The starting design was an 83-residue helical minibinder, modelled against an N-acetyltransferase from Bacillota.

Target sequence: METIRLVKEPEKFRAALYDGTEEIGQCTYVDTRPGVWTLDHTIVDPRYGGRGLAGKLVRAVAEMAREAGVKIIPQCSYARVQFDRKPEYADVYEKE

Starting binder: ESLRERYFRLFIEEAEEFERRFLELLDRLDEDDEEAEDRLLDFYAFFSELYESLGEEFFEEMYENFSPRFLRRYERFIRRIFR

Structure prediction before any mutation:
Amino acid sequence: METIRLVKEPEKFRAALYDGTEEIGQCTYVDTRPGVWTLDHTIVDPRYGGRGLAGKLVRAVAEMAREAGVKIIPQCSYARVQFDRKPEYADVYEKE
Amino acid sequence: ESLRERYFRLFIEEAEEFERRFLELLDRLDEDDEEAEDRLLDFYAFFSELYESLGEEFFEEMYENFSPRFLRRYERFIRRIFR
Repeated sequence: METIRLVKEPEKFRAALYDGTEEIGQCTYVDTRPGVWTLDHTIVDPRYGGRGLAGKLVRAVAEMAREAGVKIIPQCSYARVQFDRKPEYADVYEKE
Repeated sequence: ESLRERYFRLFIEEAEEFERRFLELLDRLDEDDEEAEDRLLDFYAFFSELYESLGEEFFEEMYENFSPRFLRRYERFIRRIFR
């Protein structure tokens, strides 16, 4: 199993994936209003597709939100699918 | 070159392999397997970001670079996810 690392990078408003020194994906958010982030993009290098990495990125941002005491508007269509389908996101899900 | 531009270029250069991985995963996975759906949804995450970047050009690139079989199977998968 290759050593793909997920790194929470709050200073860059994202969670990111690395294979060695190469960035291969990210999930980004913006501060929309006090207590609420908007998750706006989730993208993974197509060479790494089919491993569930996009879901891991979204989960990491949700964890960051819990740690910060904020809720998430999942604007990114992928994130919205995950938030709608998985009960694990209910506690951070800001529907608008 | 932005991250999206690099990934789009890689997508075009690797379209045949991208198609093969999707179809193999779809063929081997149980339709009721949630883990399998999450792995397949990586492809949706990628395509949805490309659509946001390319607009109508996205559809032209899909038709030029992917087989009709892939396009039918992907559409069916997406319809299942969105009902």

The binder's first helix lay across target strand residues, including H41 and I43, and followed the loop from D45 to G52. Its second helix met the same loop and reached the target helix bearing S77, Y78 and V81, which its fourth helix also touched. All structures and effects on binding described here were computed predictions, not measurements.

Due to a mutation of R to Y at position 4, the predicted interaction was reinforced. The tyrosine kept the arginine's hydrogen bond to target H41 and also rested against target I43, a nonpolar neighbour that plausibly suited its ring. This variant became the parent, the design on which further mutations were made and against which they were judged.

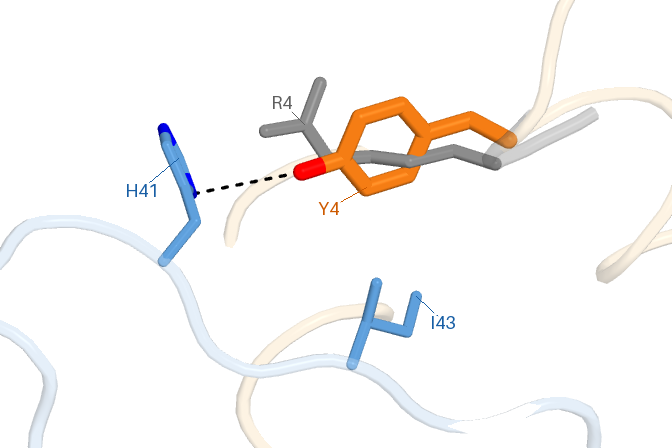
R to Y at position 4, with the old side chain gray, the new one orange, and target H41 and I43 blue. Here and below, any dashes link polar atoms that lie close in one sampled model; a bond that most other predictions lack is treated as absent in the text.

With L to I at position 10 and Y to F at position 44, predicted binding improved. The isoleucine settled against target P46 and R47, which the leucine had only grazed. The phenylalanine stayed on target S77 and Y78 and added V81. Closer nonpolar contact at either site could have helped, and both mutations were carried forward.

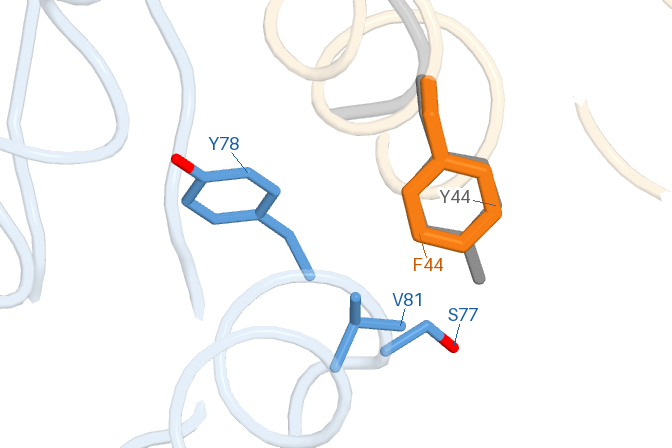
Y to F at position 44, beside target S77, Y78 and V81.

The variant with L to M at position 50 showed essentially unchanged binding in the model. The flexible methionine reached target I43, whereas the leucine had lacked a consistent partner, but the added contact brought no clear benefit. The parent was kept.

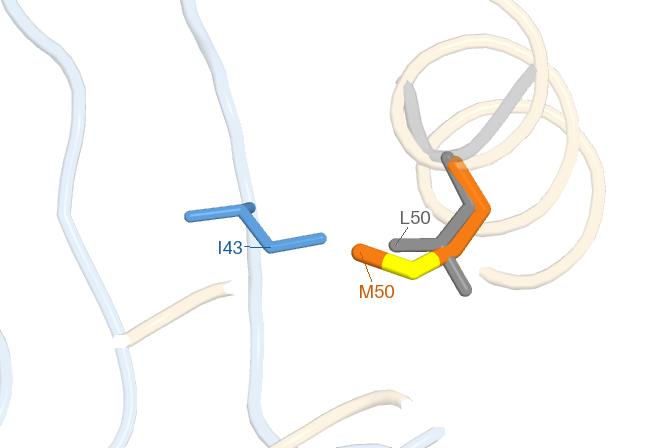
L to M at position 50, beside target I43.

L to P at position 3 and I to V at position 81 were predicted to leave the binder holding the target less tightly. The proline gave up slight contacts with target Q26 and I43, and binder Y7 lost target V44, while the new valine lay against target R85. Proline may have disturbed the start of the first helix, though its effect was not isolated. Neither mutation was kept.

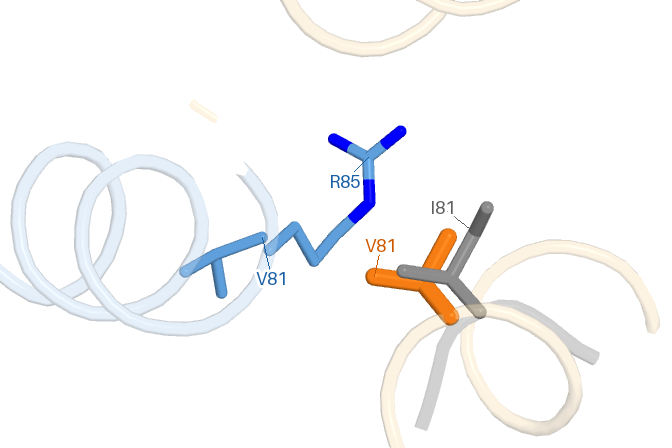
I to V at binder position 81, near target V81 and R85.

Due to I to W at position 10 and F to Y at position 46, the modelled interaction was undermined. The tryptophan met the same target residues as the isoleucine, P46 and R47. The tyrosine kept target P46 but lost I43, and binder F11 came away from target P46. The larger side chains may have crowded this patch, and the parent stood.

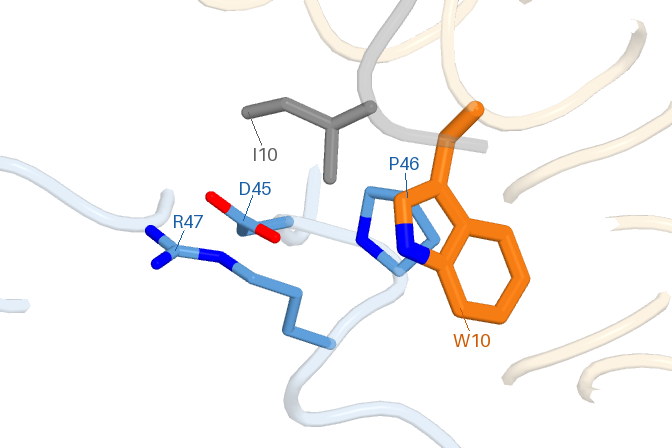
I to W at position 10, beside target D45, P46 and R47.

With L to A at position 26 and L to F at position 54, computed binding improved. Neither position had a lasting contact with the target before or after. Elsewhere, binder L41 gained target Y78, binder D42 lost its packing against target G49, and binder R6 approached the similarly charged target R47. These shifts did not clearly explain the gain. Both mutations entered the parent.

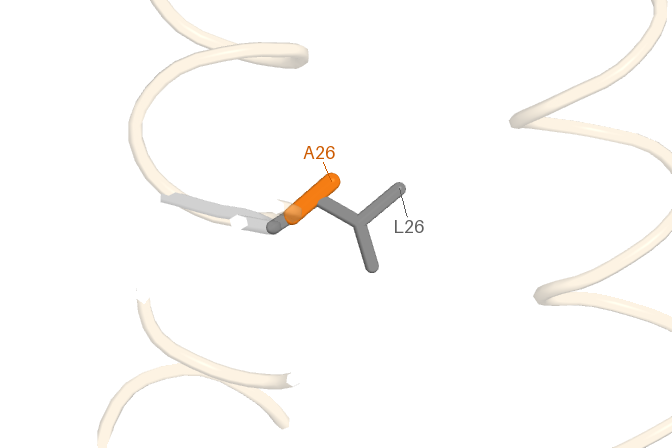
L to A at position 26, with no target residue near enough to draw.

The variant with R to K at position 39 and E to D at position 49 showed reduced predicted binding. The lysine preserved the contacts with target G50 and R51. The aspartate still hydrogen-bonded to target H41 but lost T42, including a backbone hydrogen bond, and I43. Being one carbon shorter than glutamate, it probably lacked the reach. The variant was set aside.

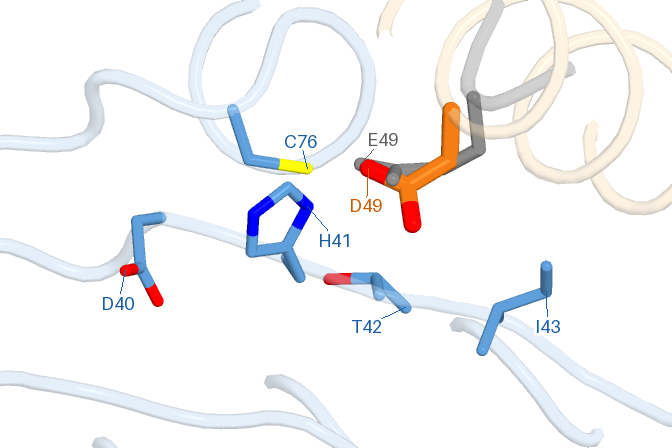
E to D at position 49, near target H41, T42 and I43.

Together, A to M at position 45, S to E at position 48 and E to Y at position 49 were expected to leave the binder attached far less tightly. The methionine touched more of the target than the alanine had, and the new glutamate hydrogen-bonded to target S77. The tyrosine, however, lost the hydrogen bonds to target H41 and the T42 backbone. Added bulk apparently could not replace that polar fit, and none was retained.

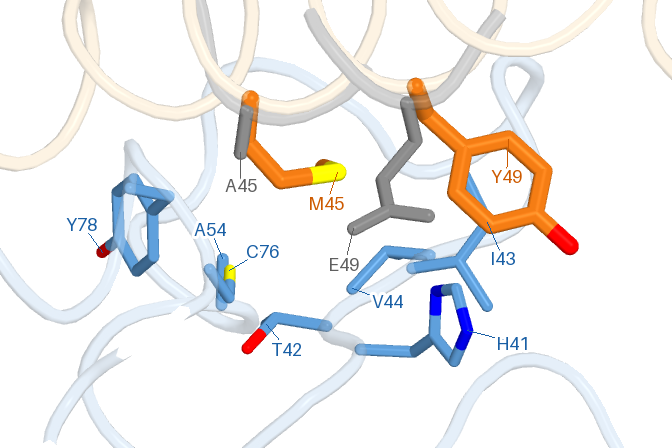
A to M at position 45 and E to Y at position 49, among target residues including H41, T42, I43 and Y78.

Due to F to N at position 18, Y to L at position 51 and E to R at position 64, the computed interaction was strengthened. Only position 18 touched the target, trading packing against P46 for a hydrogen bond to its backbone. Binder R21 moved its backbone hydrogen bond from target P46 to R47, which binder E14 now touched too. This network may have suited the loop's exposed backbone, although the other two mutations could have contributed. All three were carried forward.

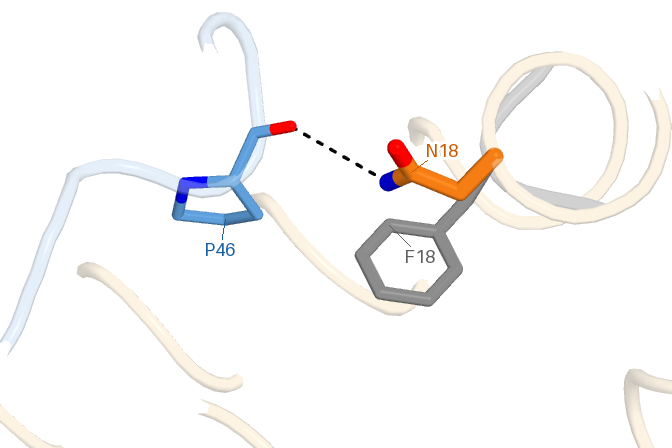
F to N at position 18, beside target P46.

With D to N at position 42 and F to Y at position 43, predicted binding weakened sharply. The aspartate had hydrogen-bonded to the target backbone from G50 through A54, where the loop entered a helix. Such sites often cradle a negative charge with their backbone NH groups. The neutral asparagine lost the bonds to G50 and R51, a likely cause, though the tyrosine, newly touching target G49, may also have disturbed the fit. The parent remained.

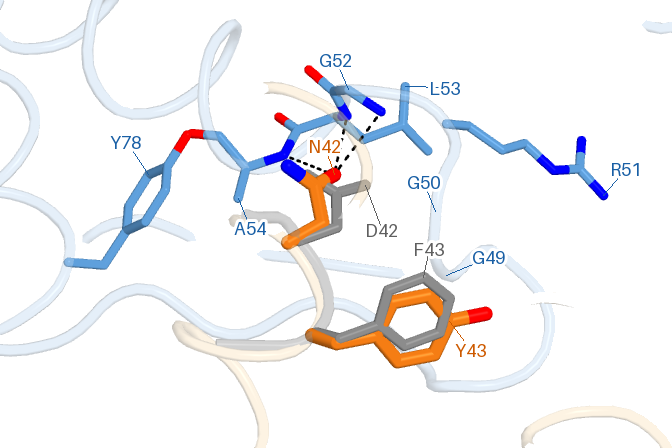
D to N at position 42 and F to Y at position 43, near target G49 through A54 and Y78.

The variant with R to E at position 72 and F to L at position 82 showed about the same modelled binding. Position 72 had no stable target contact in either form. The leucine only brushed target V81, where the phenylalanine had rested, suggesting that this contact mattered little. Neither mutation was adopted.

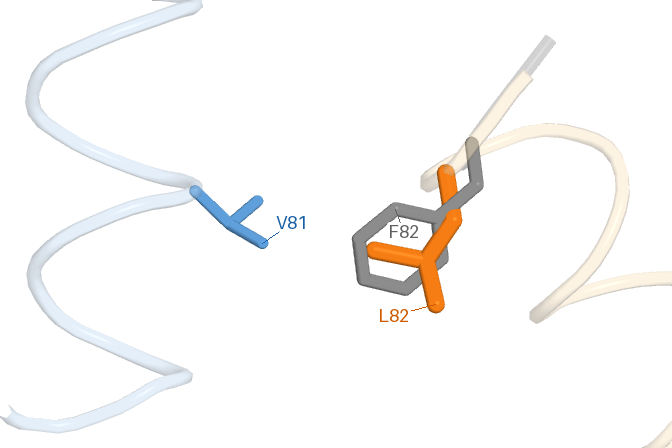
F to L at position 82, beside target V81.

By prediction, F to K at position 8 and R to E at position 39 left the binder less tightly bound. Position 8 stayed off the interface, and the glutamate still lay against target G50 and R51. However, binder E14, N18 and R21 lost contacts with target P46 or R47, suggesting an indirect effect on the first helix. Both mutations were dropped.

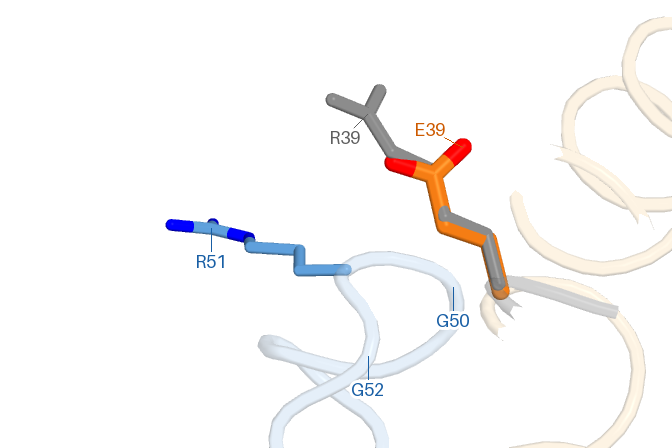
R to E at position 39, beside target G50, R51 and G52.

Due to Y to R at position 7, F to M at position 44 and I to R at position 81, the predicted interaction was severely undermined. Binder R7 gained contacts, including a salt bridge to target D45, but lost target V44, while the other two positions kept their partners. Binder L25 and F46 also lost target G50 and I43, respectively. The aromatic rings may have supplied a shape that flexible chains could not. The parent was unchanged.

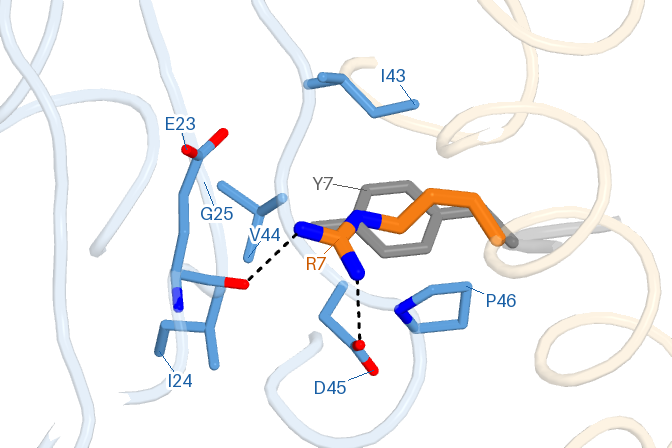
Y to R at position 7, near target E23 through G25 and I43 through P46.

With Y to E at position 4 and F to Y at position 44, modelled binding weakened. The glutamate lost contact with target I43, as did binder F46. The restored tyrosine hydrogen-bonded to target S77 but gave up V81. Both sites thus surrendered nonpolar contact, a plausible reason for the decline, and the variant was discarded.

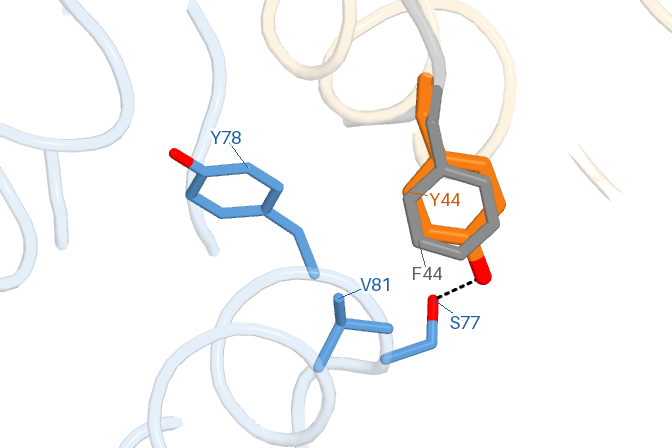
F to Y at position 44, beside target S77, Y78 and V81.

The variant with Y to F at position 4, R to M at position 21 and L to A at position 50 showed greatly reduced predicted binding. The phenylalanine still met target I43, and the alanine forfeited only a faint contact there. The methionine could not make the arginine's hydrogen bonds to the target backbone at R47 and G49, and binder E14, N18 and L25 lost their loop contacts too. A loosened hold on the loop seemed the likeliest explanation. The parent was retained.

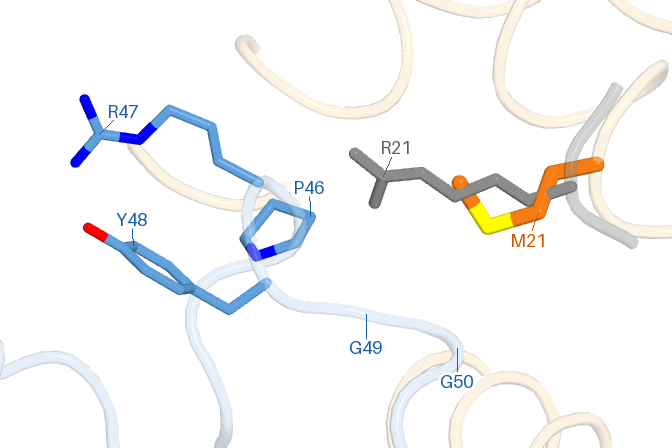
R to M at position 21, beside target P46 through G50.

I to T at position 10 and A to G at position 45 were predicted to leave the binder holding on about as tightly. The threonine, branched like isoleucine, kept target P46 and R47. The glycine only skimmed target Y78, where the alanine had rested, and binder D42 lost its bond to target A54, perhaps offset by a new one from binder D38 to target Q82. Neither mutation was carried forward.

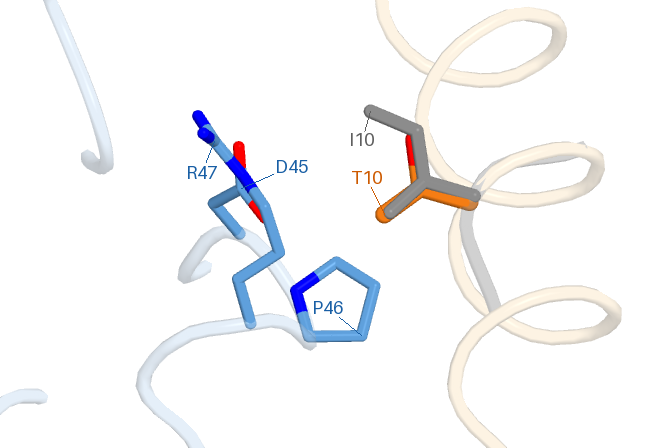
I to T at position 10, beside target D45, P46 and R47.

The best design overall therefore carried Y4, I10, N18, A26, F44, L51, F54 and R64. It was predicted to bind far better than the starting design, and its interface was modelled with confidence.

Final binder: ESLYERYFRIFIEEAEENERRFLELADRLDEDDEEAEDRLLDFFAFFSELLESFGEEFFEEMYRNFSPRFLRRYERFIRRIFR

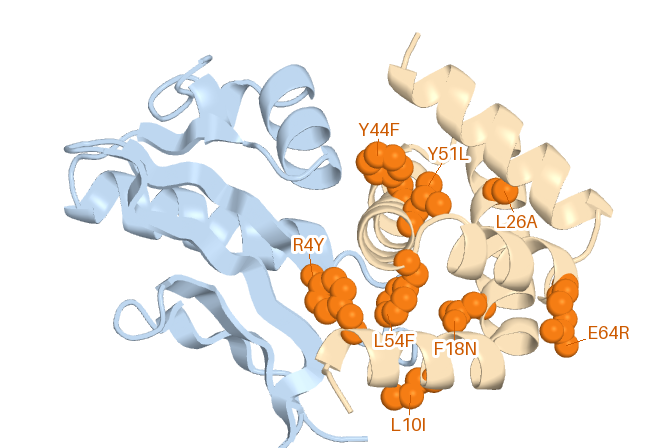
The final complex, with the target pale blue, the binder pale orange and the side chains that differ from the start as orange spheres.

The predictions favored a binder that gripped the target loop by its backbone, using an aspartate at position 42 for target G50 through A54, an arginine at 21 for R47 and G49, and an asparagine at 18 for P46. A glutamate at binder position 49 had the reach for target H41 and I43. Around these, they favored aromatic packing: tyrosines at binder positions 4 and 7 and phenylalanine at 46 over target I43 through P46, and phenylalanine at 44 against target Y78 and V81. A modest branched side chain suited binder position 10, and a small one suited 45.

Most mutations came in groups, so these individual preferences remained largely inferences. With that caution, the predictions argued against proline at binder position 3, extra bulk at 10, 45 or 46, and replacing the rings at 4 or 7 with charged side chains. They also disfavored giving up hydrogen bonds at 21, 42 or 49, even when new contacts appeared elsewhere.